# Varying a minibinder against a TlpA family reductase

The target is a TlpA family protein disulfide reductase from Bacteroidota.

Target sequence: MTNKIIYTIAFCLLLSFNLQAQQVKLITVSQMESRIKQGKDTTYVINFWATWCKPCVKELPEFERFKMAVKGKPVKVILISTDLKSKLESGVQPFVKSHRLTGEVYLLNEAPNSYNEKISADWSGALPGTLIMKNGKKKFHEAAYTYDELVAAVKQVD

Starting minibinder: DIIPKIKYFEQFLEQDVTDIDEVYTIYNQVIEFYYENKDKLSPEEMKRMRRVLRRLRRRIYRLQ

Computed backbone of the complex, before any changes:
Amino acid sequence: MTNKIIYTIAFCLLLSFNLQAQQVKLITVSQMESRIKQGKDTTYVINFWATWCKPCVKELPEFERFKMAVKGKPVKVILISTDLKSKLESGVQPFVKSHRLTGEVYLLNEAPNSYNEKISADWSGALPGTLIMKNGKKKFHEAAYTYDELVAAVKQVD
Amino acid sequence: DIIPKIKYFEQFLEQDVTDIDEVYTIYNQVIEFYYENKDKLSPEEMKRMRRVLRRLRRRIYRLQ
């Protein structure tokens, strides 16, 4: 009886871990730069968005589709929210859950309006913005992407 | 028409609007206009639109 109870509790705990929502982590620009240096010949597609940005919300499914299409390839998609840090639990985390955003999802841990030029000198800070980077070559796109546009943009960084 | 629309957005920024939902609405209108017209903007119009976007984003962060 006691062994069956232990296995039942452990199984329920394992199922609970598998059902937990994607946890959004904080990231600085410096940490992002360190993250994108980890990959050998890897293309990084880094999308900057916010929960209040309607064009961002409309394009996120294109990035999820792209993420599935490049699975197993040396291409990594990273989603970075520019919402205020104070909105992590009340806004960003629920948004990620309800919109089923997958993989690497972060909230930018930088002072407001302090980071756009660090990411790309030409970036006005307009959302959405996407940084595509491979082996030190980078391209910044200050607009929404369709799936086909994103595929083409990734090829151009090669 | 590009010039009257840019002036409209700039005039919004001269007002002391503190209702964040109103500011979100204008920001999304500016983004939509900017993306629809980005290839048609002169260098000066581009500079004005980028400044509008920057000022609106700053106001959003202050009001949140």

Every structure and binding outcome here is computed, and none is measured.

## 1. Y34K and L53N

In the starting design, our first incumbent, binder Y34 on helix 2 grazes target E142, and binder L53 on helix 3 lightly brushes target S124 and A126. The double mutation is predicted to impair binding. The variant has no reliable placement on the target. Both mutations trade hydrophobic surface for polarity, but their effects cannot be separated.

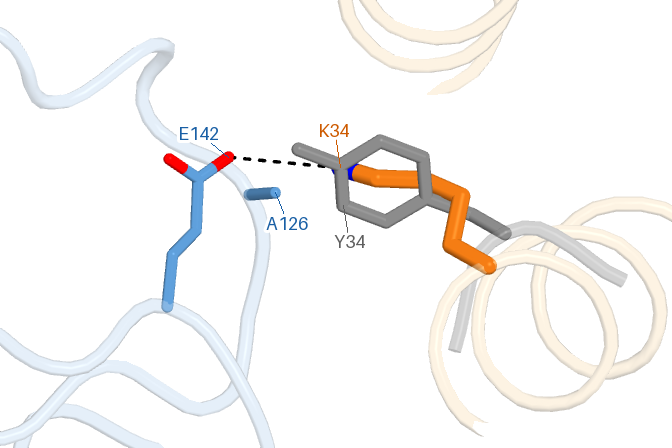
Y34K near target A126 and E142, with the old side chain gray, the new one orange and target residues blue. Each close-up shows one of several predicted models, with close polar atoms joined by dashes; the description keeps to bonds found in a majority of the models.

## 2. Y27R, R54L and R57S

Binder Y27 lies against target W52 and hydrogen-bonds to the backbone of target L127, while binder R54 only skims target S124. Binder R57 hydrogen-bonds to target N113, N116 and the G125 backbone. This variant ranks worse, and its pose is uncertain. Serine is probably too short to replace arginine's bonds, and a charge at binder position 27 may be a poor substitute for the ring.

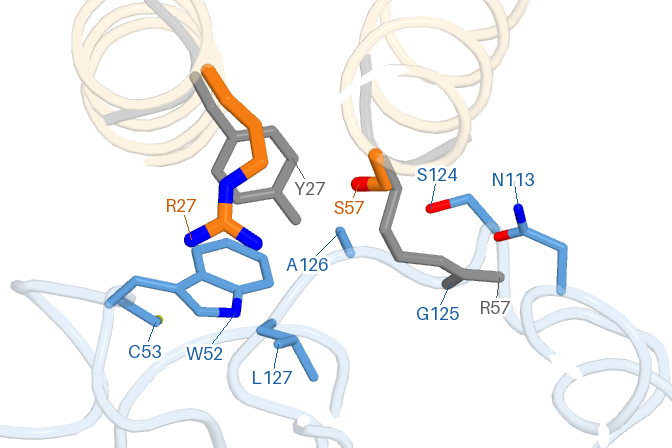
R57S and Y27R, overlaid on the earlier pose, with target W52, N113, G125 and L127.

## 3. Y24E, Y35I and L53I

Binder Y24 rests on target W52, and binder L53 has only its light contacts. Binder Y35 meets target P128 and A143 and hydrogen-bonds to the target's L127 backbone. Predicted affinity is about the same, so the incumbent stays. Binder E24 still reaches target W52, binder I35 keeps target A143, and binder I53 and I31 settle against target A126. The added nonpolar contact may offset the lost hydrogen bond.

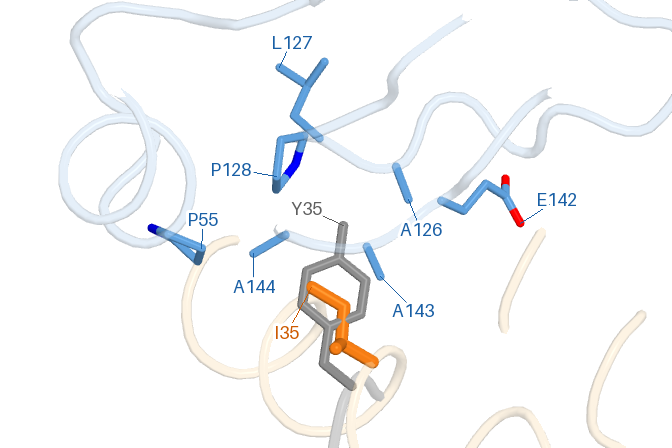
Y35I among target P55, L127, P128, E142 and A143.

## 4. I31P

Binder I31, in helix 2, leans on target P55. With proline there, the design ranks about level with the incumbent and is not adopted. Binder P31 contacts target A126 instead, and binder Y35 picks up target H141. Proline usually strains a helix, so these new contacts may be compensating.

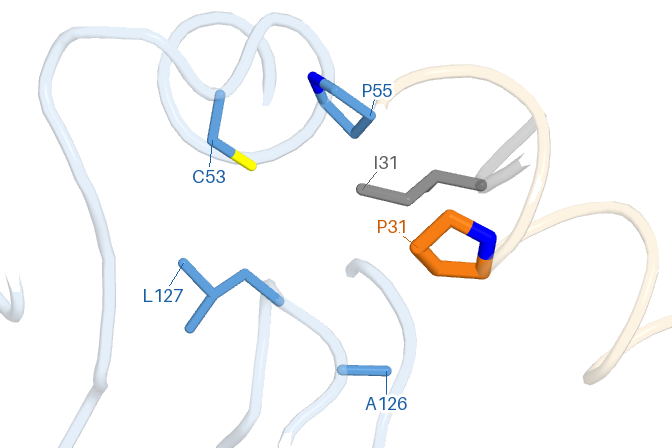
I31P beside target C53, P55, A126 and L127.

## 5. I31L, Y34R and L53R

Binder I31 contacts target P55, while binder Y34 and L53 sit at the fringes of target E142 and the S124–A126 stretch, respectively. Together these mutations are expected to hurt. No dependable pose emerges. Since binder position 31 tolerates even proline, the arginines are the likelier cause, though neither is tested alone.

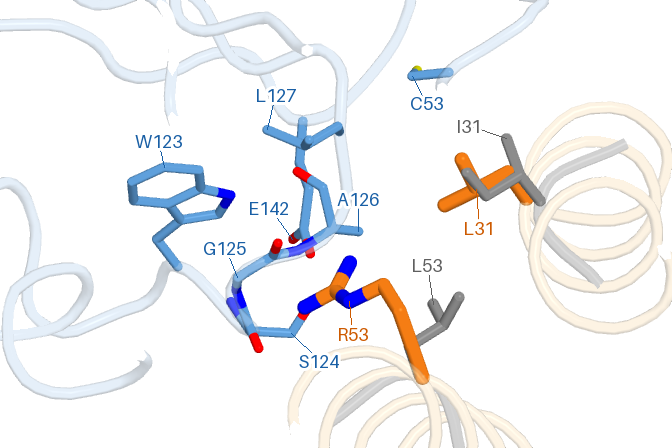
I31L and L53R, superimposed on the earlier pose, near target S124, A126, L127 and E142.

## 6. L53Q

Binder L53, in faint contact with target S124 and A126, now changes by itself. Predicted affinity is lower, and the binder's position becomes uncertain. Isoleucine was tolerated here, whereas asparagine and arginine also appear in poorer variants. The site probably prefers an aliphatic side chain, either to cover the small target alanine or to support the binder's own fold.

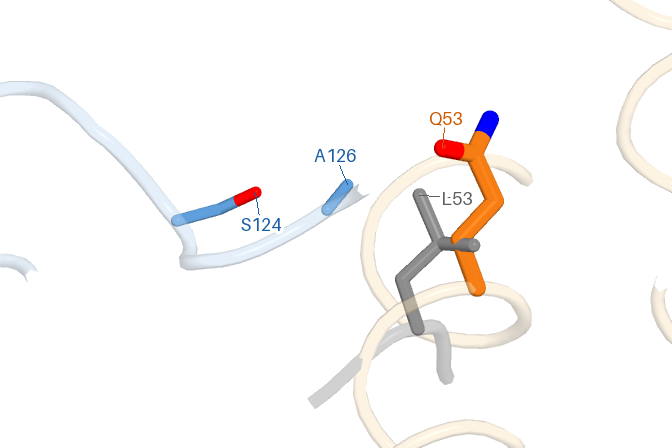
L53Q next to target S124 and A126.

## 7. Y35I and Y61G

Binder Y35 engages target L127, P128 and A143. Binder Y61, late in helix 3, lies against target L84 and P112 and hydrogen-bonds to target Y115 and the T82 backbone. The pair ranks worse, with no trustworthy complex to inspect. Because Y35I was tolerated in variant 3, suspicion falls on Y61G, which removes a well-connected ring and tends to loosen a helix.

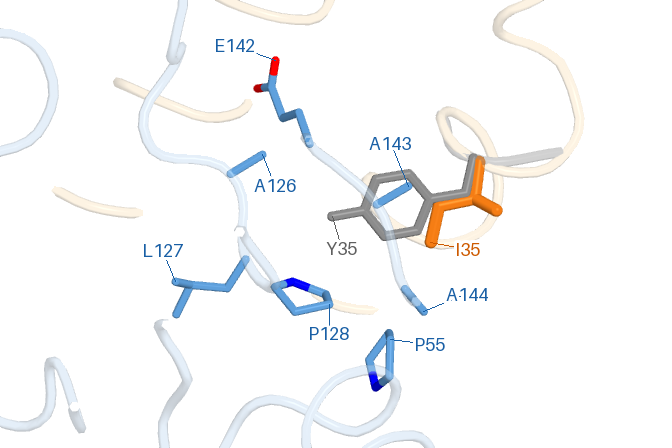
Y35I, placed on the earlier pose, with target L127, P128, E142 and A143.

## 8. N28W

Binder N28, on helix 2, hydrogen-bonds to the backbone of target W52 and K54 and also rests against the latter. Tryptophan is predicted to impair binding. The variant finds no convincing pose. A small amide can both donate and accept bonds close to the target's main chain, and a bulky indole probably cannot fit the same space.

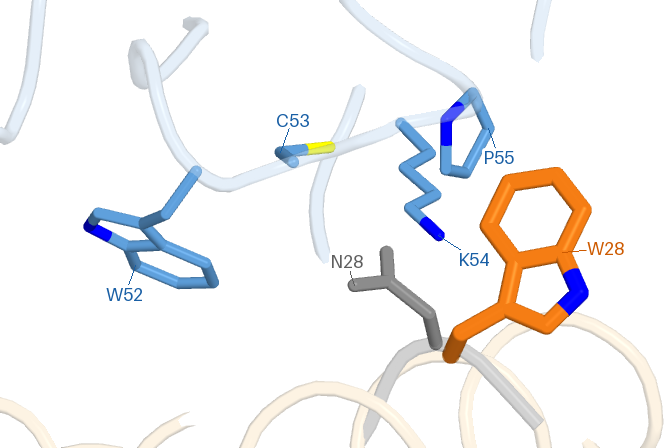
N28W alongside target W52, C53, K54 and P55.

## 9. Y35F, L53Y and Q64H

Binder Y35 bonds to the backbone of target L127, binder L53 brushes target A126, and the binder's terminal Q64 touches target L84 and K87. Predicted affinity falls, and the arrangement of the complex is unclear. Phenylalanine lacks the hydroxyl, but so does the isoleucine tolerated earlier. Crowding by binder Y53 or a poor fit of binder H64 could be responsible.

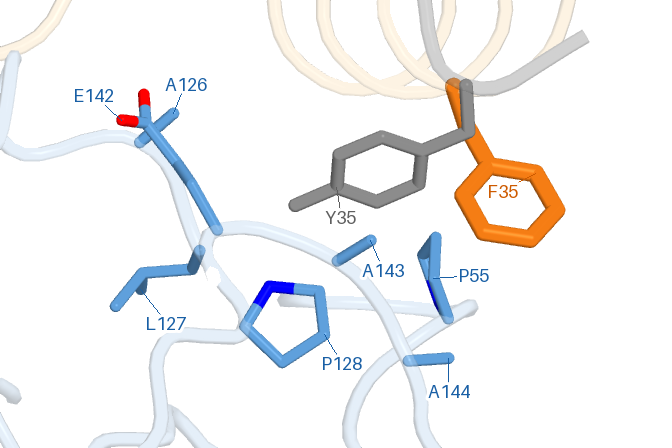
Y35F surrounded by target P55, L127, P128 and A143.

## 10. Q64M

Binder Q64, lying against target L84 and K87, is the only residue changed. Methionine is expected to hurt. It leaves the binder without a well-defined pose. Although a target leucine is nearby, this chain end may need a polar group more than it needs extra hydrophobic surface.

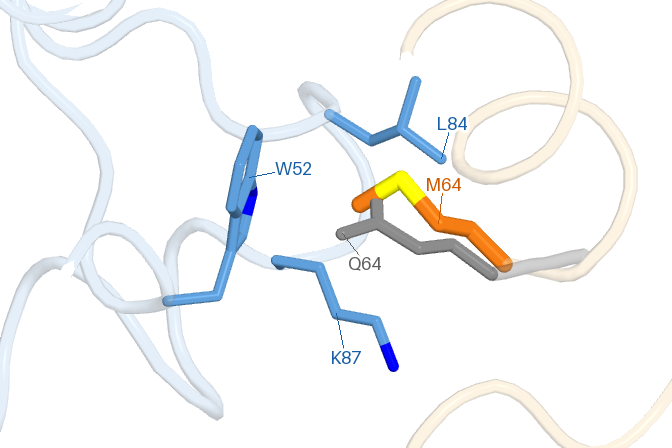
Q64M, overlaid on the earlier pose, with target W52, L84 and K87.

## 11. I60H and Q64D

Binder I60, on helix 3, contacts target W52, and binder Q64 contacts target L84 and K87. This variant ranks far better and becomes the incumbent.

Binder H60 lies against target L84, while binder D64 keeps that contact and adds a hydrogen bond to target S86. On helix 2, binder I31 gains target W52, and binder Y35 gains target A126, including a backbone hydrogen bond. A short carboxylate is a good partner for a serine hydroxyl, and pinning this end may seat the whole binder better. Neither mutation can be credited alone.

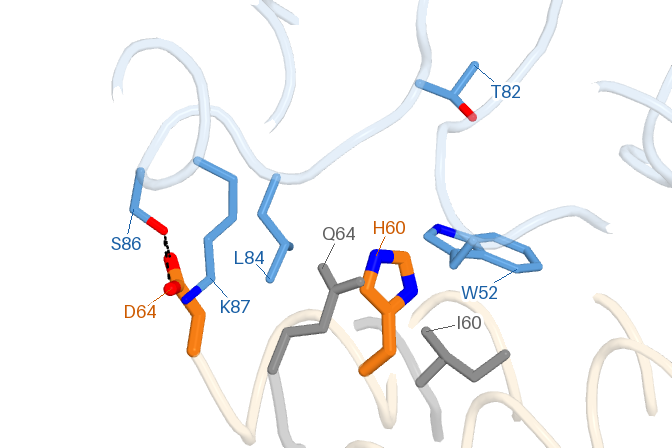
Q64D and I60H with target W52, T82, L84, S86 and K87.

## 12. R50Y, R57E and D64E

In the new incumbent, binder R50 touches target S124 and bonds to the backbone of target D122. Binder R57 lies along target Y115 and bonds to target N116 and the backbone of P112 and N113. Binder D64 holds target L84 and S86. Predicted affinity is much lower, and no pose is reliable. Glutamate at binder position 57 cannot donate bonds to backbone carbonyls, a plausible cause, though the other mutations may contribute.

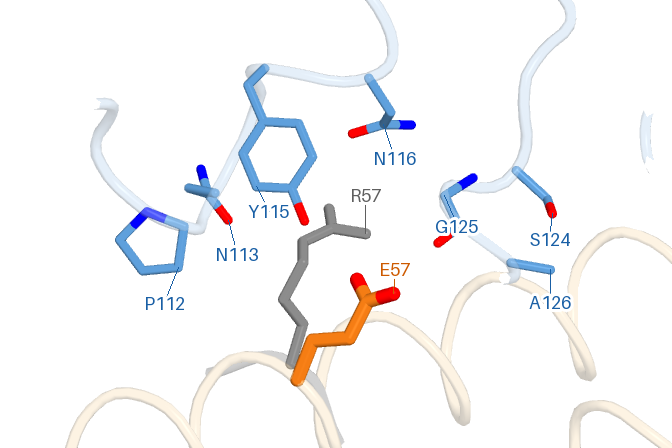
R57E, superimposed on the earlier pose, near target P112, N113, Y115 and N116.

## 13. R54S and R57Y

Binder R54 just reaches target N113, while binder R57 keeps its network with target P112, N113, Y115 and N116. The mutations are expected to hurt badly. The binder again lacks a settled placement. Losing R57 seems the greater cost, since a rigid tyrosine cannot reproduce the spread of hydrogen bonds from a guanidinium group.

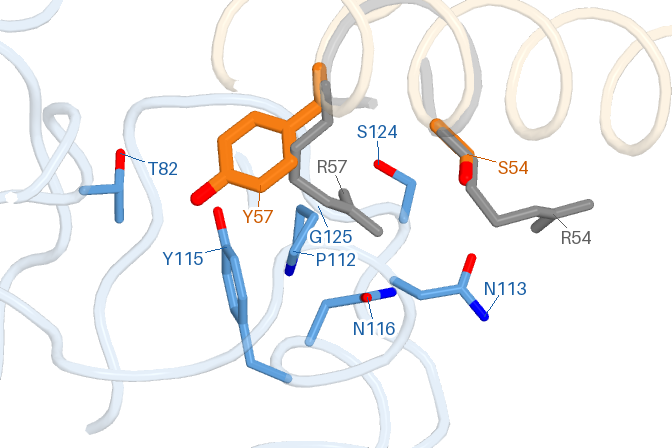
R57Y and R54S, placed on the earlier pose, with target P112, N113, Y115 and N116.

## 14. N28Q and R57Q

Binder N28 bonds to the backbone of target W52 and K54, and binder R57 to that of target P112 and N113. With glutamine at both positions, the design ranks far worse.

Binder Q28 merely touches target W52. Binder Q57 contacts target P112 and bonds to target Y115 and N116, but both positions lose their backbone bonds. Binder Y35 also gives up target A126 and gains P55, and binder E32 forms a salt bridge with target K54. These new contacts apparently cannot replace the main-chain anchors, which suggests that side-chain length and geometry matter as well as polarity.

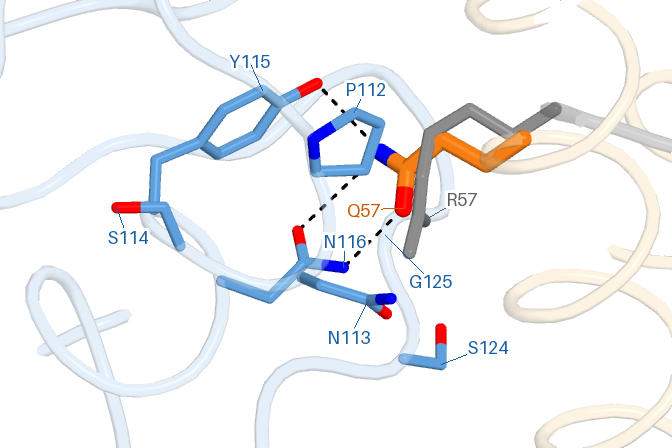
R57Q among target P112, N113, Y115 and N116.

## 15. Y35I

Binder Y35 now bonds to the backbone of target A126, L127 and P128 and also contacts target E142 and A143. Isoleucine is predicted to improve binding, and this variant takes over as incumbent.

Binder I35 only skims target L127, P128 and E142, so the local contacts do not explain the gain. Elsewhere, binder Y34 meets target S124, binder H60 reaches target W52, and binder D64 adds a bond to the target's S86 backbone. The smaller side chain may let the binder settle differently. Variants 3 and 7 carried the same mutation, a reminder that an outcome depends on the accompanying residues.

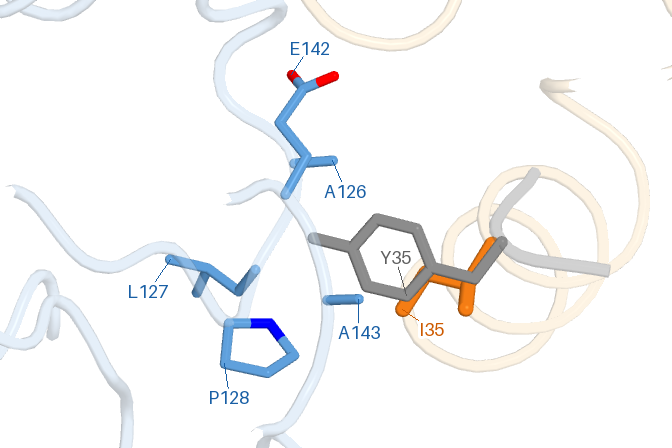
Y35I beside target A126, L127, P128, E142 and A143.

## 16. Y27M, I31F and R62S

Binder Y27 rests on target W52, binder I31 touches target W52 and L127, and binder R62 has no consistent partner. Predicted affinity is higher, so all three mutations are carried forward.

Binder M27 keeps target W52, and binder F31 spans target W52, A126 and L127, while binder S62 remains unengaged. Binder I35 gains contact with target E142, and binder Y61 with target Y115. Binder N28 no longer leans on target K54, and binder Y34 loses a bond to target E142. A larger ring beside a flexible methionine plausibly fills this hydrophobic patch better, although no mutation is isolated.

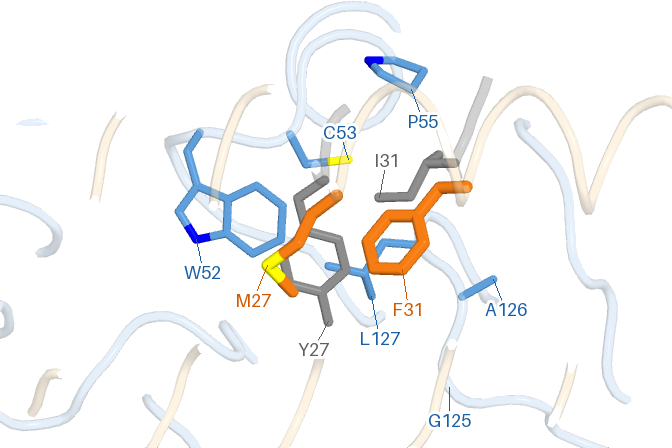
I31F and Y27M with target W52, P55, A126 and L127.

## 17. R50V

Binder R50, on helix 3, now simply lies against target S124. Valine is predicted to impair binding severely. Binder V50 still touches that serine, but binder N28 loses its backbone bonds to target W52 and K54, and binder R57 loses its bond to target P112. New bonds from binder Y34 to target E142 and binder R54 to target W123 do not make up for this. The long arginine may help set the binder's orientation, or the β-branched valine may disturb the helix.

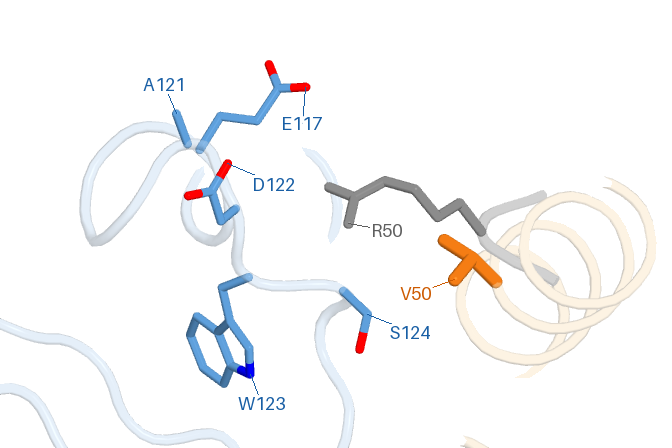
R50V near target E117, D122, W123 and S124.

## What this target wants from a binder

The best design is variant 16, which carries Y27M, I31F, Y35I, I60H, R62S and Q64D. It ranks far better than the start, and its interface is predicted with confidence.

Final sequence: DIIPKIKYFEQFLEQDVTDIDEVYTIMNQVFEFYIENKDKLSPEEMKRMRRVLRRLRRRHYSLD

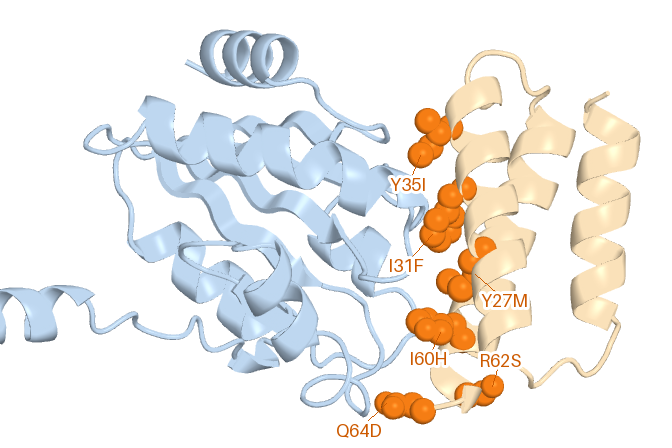
The whole final complex, with the target pale blue, the binder pale orange and side chains that differ from the start as orange spheres.

The predictions favor hydrophobic cover for target W52, A126 and L127. Binder Y24, M27, F31 and H60 gather around the tryptophan, while a compact isoleucine at binder position 35 and an aliphatic residue at 53 meet the alanine. Binder Y61 supplies an aromatic ring against target L84, P112 and Y115.

They also favor closely fitted polar anchors: binder N28 for the backbone of target W52 and K54, binder R57 for target P112 and N116, and binder D64 for target S86. Binder K38 pairs with target E142 and binder R58 bonds to target N113, though neither was varied. Binder R50 is worth keeping despite its modest contact with target S124.

The predictions argue most directly against tryptophan at binder position 28, valine at 50, glutamine at 53 and methionine at 64. Replacing binder R57 or stripping Y61 down to glycine also looks costly, although those changes were made only in combination with others.